# Mutations in a helical minibinder for a Marinobacter DUF6586 family protein

The target was a DUF6586 family protein from Marinobacter, and the sequence used may represent one domain of it.

Target sequence: MASQWYSLVSRKIYLARTLLVQLDEAESLPLQEALWQGAVELCLRSRQLLLVMVTRLYQDKRSEPGTLEEMRAQLGDNIPEIAEFDALANGTSNWWTHLDQLEYDQTRPPPAKKTVSDENIIAVAVANGPDRSAKALSRTLAELKHFIDTLEDRHSEW

The site was almost entirely helical. It comprised target residues R11, K12, Y14, L15, T18, L19, Q22 and E25, the loop residue E27, and then L31, A34, L35, Q37, G38, E41, L42, R45 and Q106. It thus mixed leucines with charged and polar side chains.

Starting binder sequence: SSEFSALLAAAAALIADALEKGSGSLSDSQKDLLKDIYEFLTEEAESGDISEDDKELLRIFKSMVDSYFKWDNS

Here is the predicted structure of the unmutated complex.
Amino acid sequence: MASQWYSLVSRKIYLARTLLVQLDEAESLPLQEALWQGAVELCLRSRQLLLVMVTRLYQDKRSEPGTLEEMRAQLGDNIPEIAEFDALANGTSNWWTHLDQLEYDQTRPPPAKKTVSDENIIAVAVANGPDRSAKALSRTLAELKHFIDTLEDRHSEW
Amino acid sequence: SSEFSALLAAAAALIADALEKGSGSLSDSQKDLLKDIYEFLTEEAESGDISEDDKELLRIFKSMVDSYFKWDNS
Repeated sequence: MASQWYSLVSRKIYLARTLLVQLDEAESLPLQEALWQGAVELCLRSRQLLLVMVTRLYQDKRSEPGTLEEMRAQLGDNIPEIAEFDALANGTSNWWTHLDQLEYDQTRPPPAKKTVSDENIIAVAVANGPDRSAKALSRTLAELKHFIDTLEDRHSEW
Repeated sequence: SSEFSALLAAAAALIADALEKGSGSLSDSQKDLLKDIYEFLTEEAESGDISEDDKELLRIFKSMVDSYFKWDNS
């Protein structure tokens, strides 16, 4: 039986994916931006709710960590899903780090100036920003959906 | 919540664009999407605290959707 948290996260992922499909047909820039922003916010919220979903597997008390660090503080380091999240967060290019880049990009004003010197590798990554294409976000959504489906299967058979 | 506001803004933009373009301007998939969003936002508004600005925009969004479907069916 699917959990109510799994159902909630799945619905947000569905809506985000559907907004991205409409983006390809959008003809005006304001509409394109609205669809993009809606999809990104739903993806970011879905990841946050995934943390809640996992936390509720291990605790009876209501707990809604907003970050991996808050989740770790509440559950400790011996939870398999925390190890999985750590691997994603410390990886180089995956759905988790893509969402990290999008989240950072959306919550900061553009830099006033850029210095391209000793920080060239890091500055180049920041200057290019996250991959903002609909295709990249669609891949991230598919990977996020696969992750929650695997998690639900792992815990629903008992 | 920020995702509620963003989804509402996106949906409102979709329907406002359709009203400007006229009857028959929404594909079947766009109509389905607007219905899904209509239901989702209604459920979220009933169960959560949303800003007064978002309550008013939601009312306007629903009115625009209702008007489009009435117009499109005539």

The 74-residue starting design had no reliable placement on the target. Each round compared a variant with the best design so far, called the reference. All structures and binding effects described here were computed rather than measured, and they may be mistaken.

## Round 1: L7P

The L7P mutant looked like a step backward in predicted binding. Binder position 7 lay in helix 1, and neither the leucine nor the proline version docked convincingly, so contacts could not be compared. Proline lacks the backbone NH needed for helical hydrogen bonding and may have distorted the helix. The starting design remained the reference.

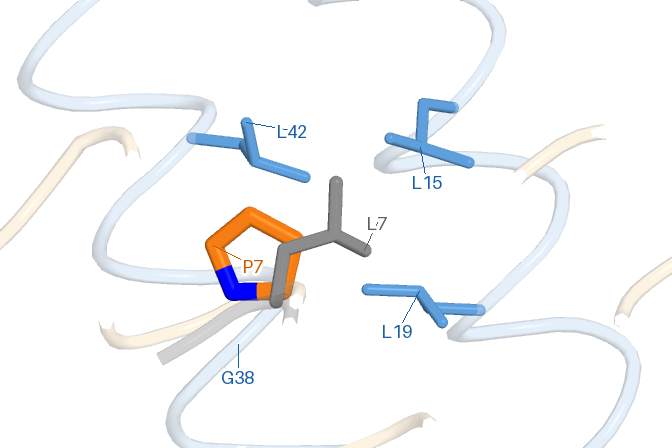
L7P near target L15, L19, G38 and L42, with the old side chain in gray, the new one in orange and target residues in blue. Dashes in these pictures mark polar contacts in a single prediction; the description keeps to bonds found in a majority of the models.

## Round 2: A13V

Of the reference and the A13V variant, the better predicted binder was the reference, which was retained. Neither had a dependable binding geometry. Valine branches at its β-carbon and suits helices less well than alanine, a possible reason for its cost in binder helix 1.

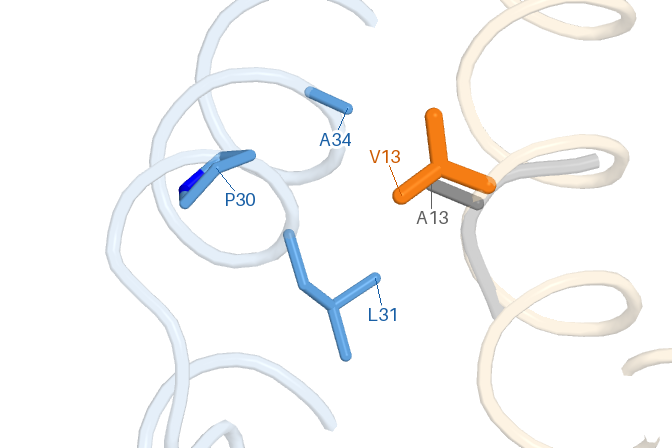
A13V with target P30, L31 and A34.

## Round 3: L33V

With L33V, the complex was predicted to form about as readily as before. The mutation shortened a hydrophobic side chain in binder helix 2, but the placement on the target stayed uncertain and offered no contacts to interpret. It was not adopted in this round.

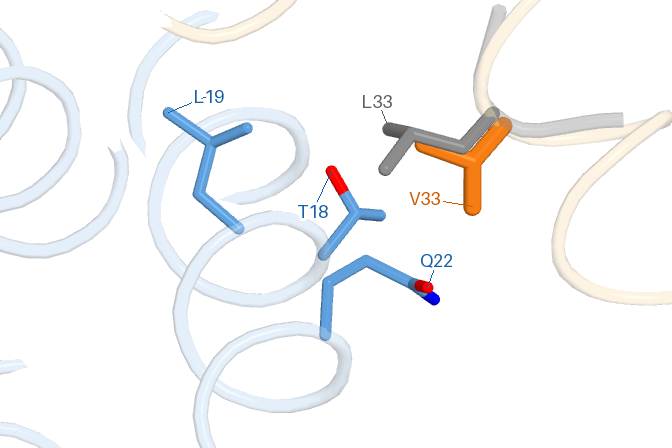
L33V with target T18, L19 and Q22.

## Round 4: A10I

Once the binder acquired A10I, the modelled complex was less stable, and the mutation was discarded. No trustworthy arrangement emerged with either residue. Isoleucine is both bulkier than alanine and β-branched, and either property could have been unwelcome at this point in helix 1.

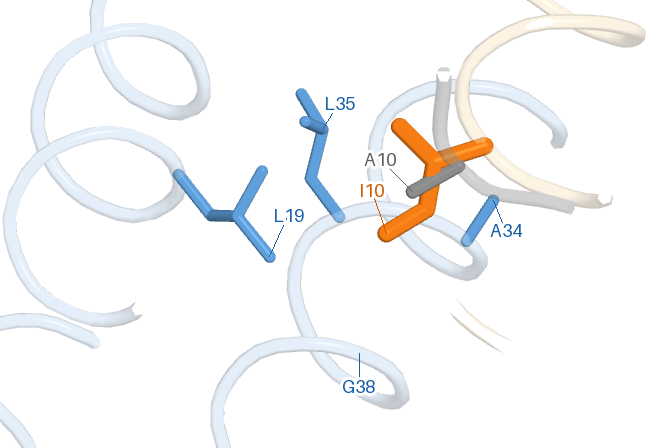
A10I with target L19, A34, L35 and G38.

## Round 5: A10T

The A10T mutant also appeared to be a setback for predicted binding and was not kept. The docking again remained unresolved. Threonine is smaller and more polar than isoleucine but shares its branching, so the two results suggested that binder position 10 preferred a small, helix-favoring residue.

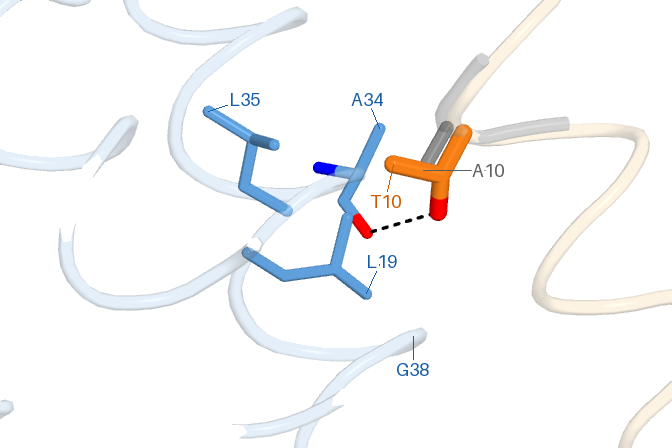
A10T with target L19, A34, L35 and G38.

## Round 6: S2F

Between the reference and the S2F variant, the prediction favored the reference, which stayed in place. A large aromatic ring replaced a small polar side chain at the beginning of binder helix 1. The binder still found no well-defined position, leaving the decline unexplained by contacts.

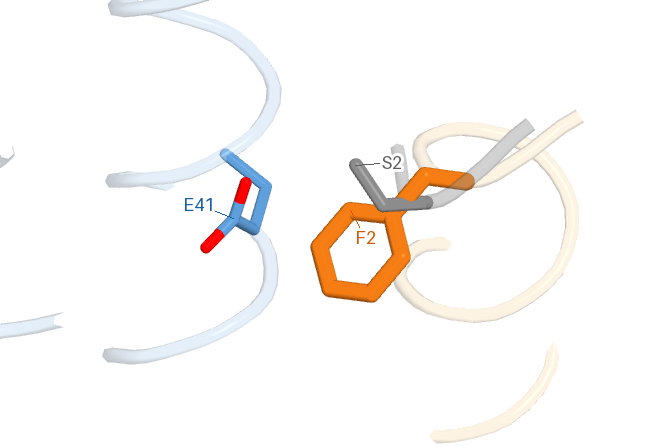
S2F with target E41.

## Round 7: S2R

When the binder underwent S2R, the complex was expected to form more readily. Whereas the serine version had no settled placement, the variant docked with binder R2 lying against target E41 and forming a salt bridge to it. Since phenylalanine had been unfavorable here, the gain probably came from a positive charge able to reach the glutamate, rather than from size alone. The S2R variant became the reference.

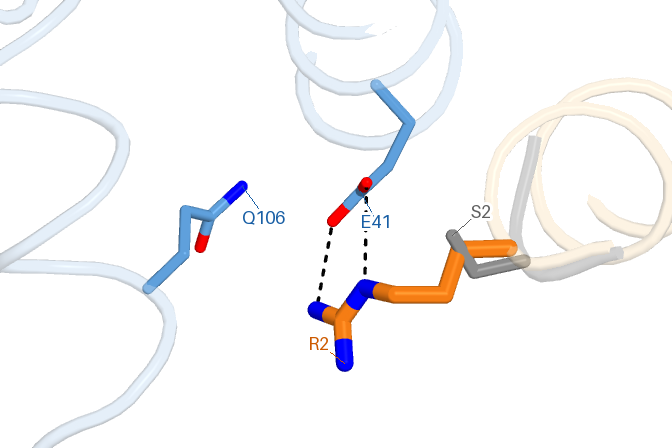
S2R with target E41 and Q106.

## Round 8: F40Y

Adding F40Y made the computed complex more stable. In binder helix 2, F40 had rested against target R11 and L15. Tyrosine preserved that packing and added a hydrogen bond to target K12. It plausibly suited this mixed patch because its ring could cover nonpolar atoms while its hydroxyl offered a partner to a polar neighbor. F40Y was carried forward with S2R.

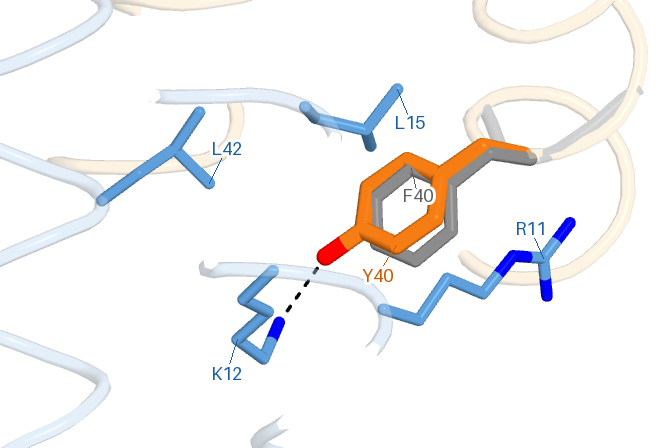
F40Y with target R11, K12, L15 and L42.

## Round 9: A10F and L33H

The A10F/L33H mutant looked like a large step backward in predicted binding. In the reference, binder A10 sat against target A34 and L35, and binder L33 against target T18 and Q22. The variant could no longer be placed reliably.

Phenylalanine may have crowded a space suited to alanine, in keeping with the isoleucine and threonine results, while histidine may have been too polar to replace leucine. Their separate effects were unknown, and both were discarded.

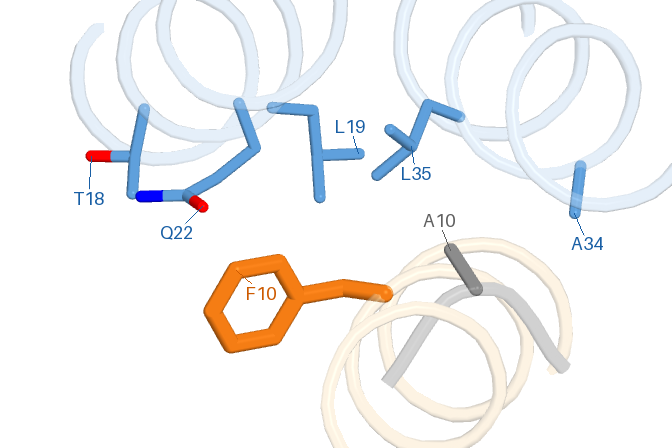
A10F with target T18, L19, Q22, A34 and L35.

## Round 10: E3I and D36V

Of the reference and the E3I/D36V variant, the reference was by far the better predicted binder and was retained. Binder E3 in helix 1 had formed salt bridges with target K12 and R45 and packed against E41, L42 and R45. Binder D36 in helix 2 had lain against target Y14 and hydrogen-bonded to it.

The variant lost its defined docking. Hydrophobic side chains could reproduce neither the charge pairing nor the side-chain hydrogen bonding of these carboxylates, which likely accounted for the decline, although the share of each mutation was unresolved.

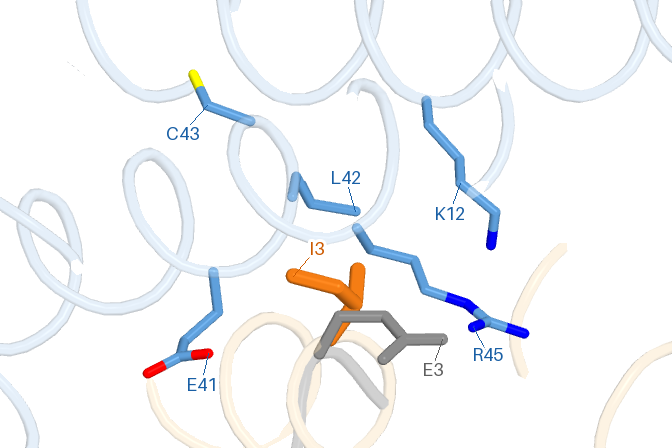
E3I, with the variant superimposed on the earlier design's pose, beside target K12, E41, L42, C43 and R45.

## Round 11: Q30T and L33V

With Q30T and L33V together, the complex was predicted to form more readily. At binder position 30 in helix 2, threonine kept the hydrogen bond and packing that glutamine had made with target Q22. Binder V33 still met target T18 but gave up the leucine's contact with Q22. Elsewhere, binder A10 lost its contact with target A34.

These losses did not explain the gain, though shorter side chains may have let helix 2 settle more comfortably. L33V alone had been neutral in round 3, but in a design without a defined placement, so neither mutation could be given the credit. Both joined the reference.

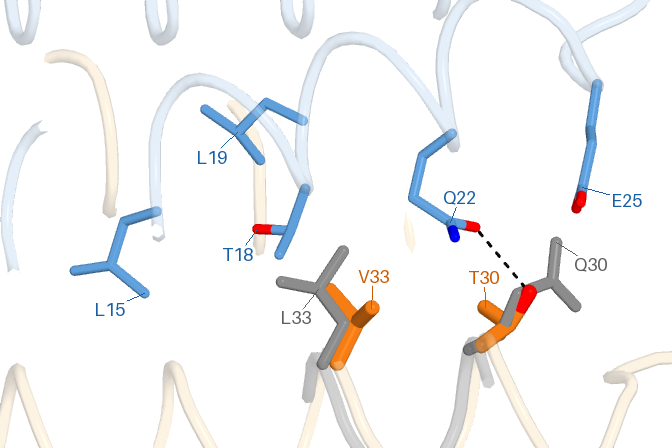
L33V and Q30T with target L15, T18, L19, Q22 and E25.

## Round 12: E3Q and S29T

After the binder acquired E3Q and S29T, the modelled complex was much less stable. The variant had no credible docking, and both mutations were dropped. Binder S29 in helix 2 had made no persistent target contact, whereas binder E3 had paired with target K12 and R45. Glutamine has nearly the shape of glutamate but no charge, making the loss of those salt bridges the likelier cause. An effect of S29T could not be excluded.

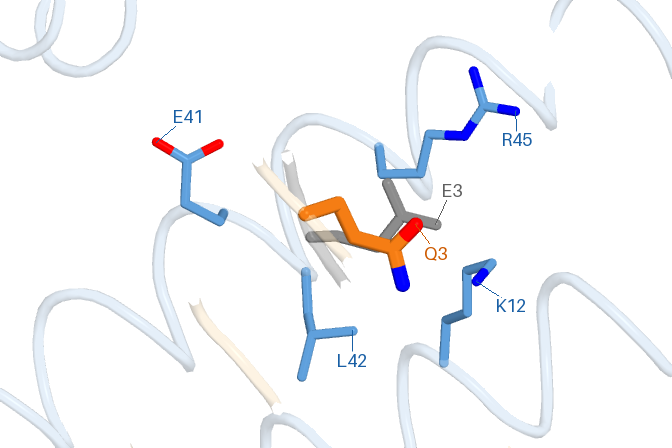
E3Q with target K12, E41, L42 and R45.

## Round 13: E3Q and E39Y

The E3Q/E39Y mutant likewise appeared to be a major setback for predicted binding, and the reference was unchanged. Binder E39 in helix 2 had only grazed target R11, while binder E3 had been closely engaged with target K12 and R45. The placement again became uncertain.

Every variant lacking the charge at position 3 had now fared much worse, each with a different accompanying mutation. This pattern pointed to E3 as an anchor, although it was never mutated alone.

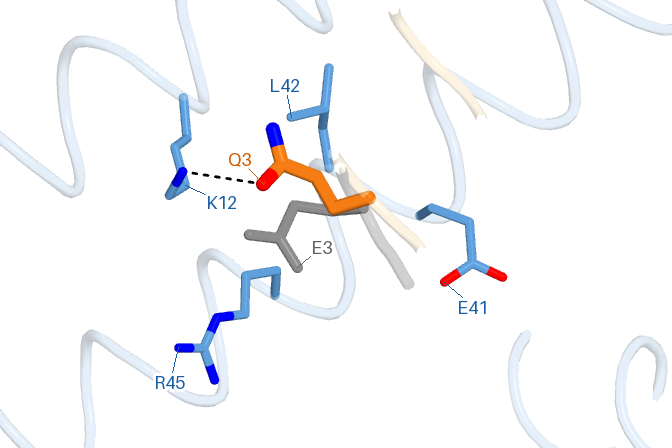
E3Q with target K12, E41, L42 and R45.

## Round 14: T42S

Neither the reference nor the T42S variant was clearly the better predicted binder. Binder position 42 in helix 2 made no sustained target contact as threonine or as serine, so removing a methyl group there presumably mattered little. The reference kept T42.

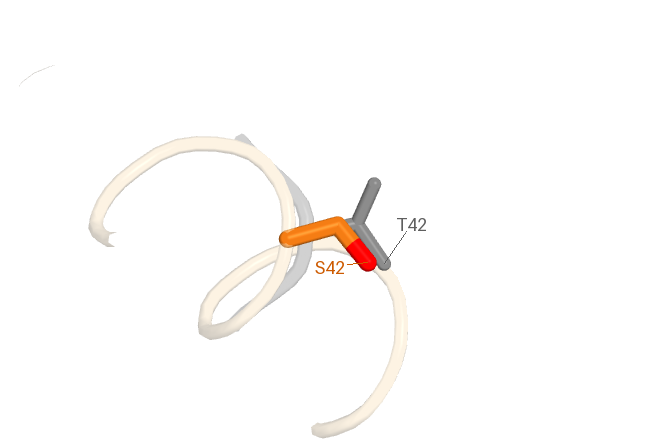
T42S, with no target residue close enough to be drawn.

## Round 15: R2P

When the binder underwent R2P, the complex was expected to form less readily. Binder R2 had packed against target E41 and paired with its charge, whereas proline merely brushed it. Together with the serine and phenylalanine results, this supported a preference for a long, positive side chain here. Arginine was retained.

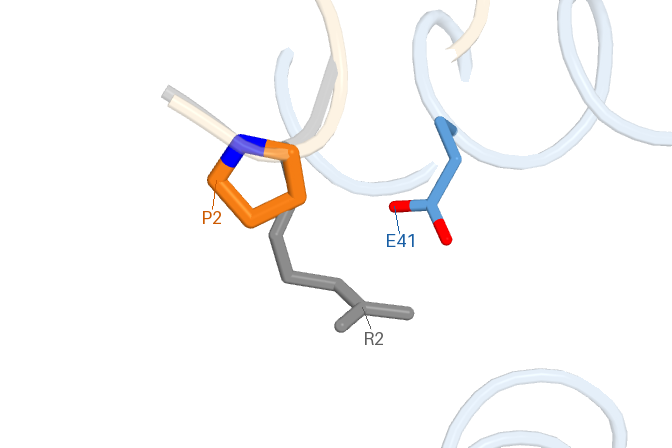
R2P with target E41.

## Round 16: A9N

With A9N in the binder, the computed complex was more stable. In binder helix 1, A9 had no lasting contact with the target, and N9 made only a marginal one with target A34. So faint a contact did not account for the improvement. The mutation was carried forward.

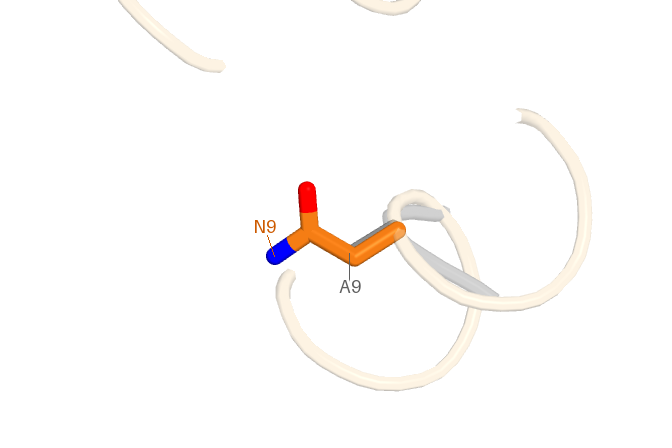
A9N, with no target residue close enough to be drawn.

## The best design

The best design combined S2R, A9N, Q30T, L33V and F40Y. It was predicted to bind far better than the starting design, and its interface was modelled with confidence.

Final binder sequence: SREFSALLNAAAALIADALEKGSGSLSDSTKDVLKDIYEYLTEEAESGDISEDDKELLRIFKSMVDSYFKWDNS

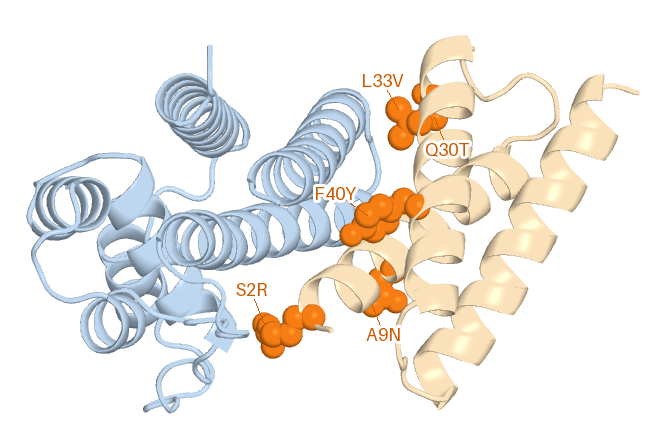
The whole final complex, with the target in pale blue, the binder in pale orange and side chains that differ from the start as orange spheres.

## What the predictions favor at this site

The predictions favored complementary charges at the beginning of binder helix 1: arginine at position 2 for target E41, and glutamate at position 3 for target K12 and R45. Further along, a small alanine at binder position 10 lay against target L19 and L35. Binder A6 packed against target E41, L7 against L19, L14 against Q22 and L31, and D17 against L31. Of these latter positions, only 7 was varied.

On binder helix 2, the favored design used threonine at position 30 to hydrogen-bond with target Q22, and a compact valine at 33 against target T18. Binder D36 hydrogen-bonded to target Y14, and binder E43, which was never varied, formed a salt bridge with target R11. At position 40, tyrosine was preferred to phenylalanine, packing against target R11 and L15 while hydrogen-bonding to K12. Asparagine at position 9 of helix 1 was also favored, for reasons that remained unclear.

The predictions argued against phenylalanine or proline at binder position 2, proline at 7, valine at 13, and larger or β-branched residues at 10. On evidence from paired mutations only, they also disfavored removing the charge at 3, a hydrophobic residue at 36 and histidine at 33. Overall, they favored modest nonpolar side chains against the target's leucines, flanked by charged and hydrogen-bonding groups matched to its polar residues.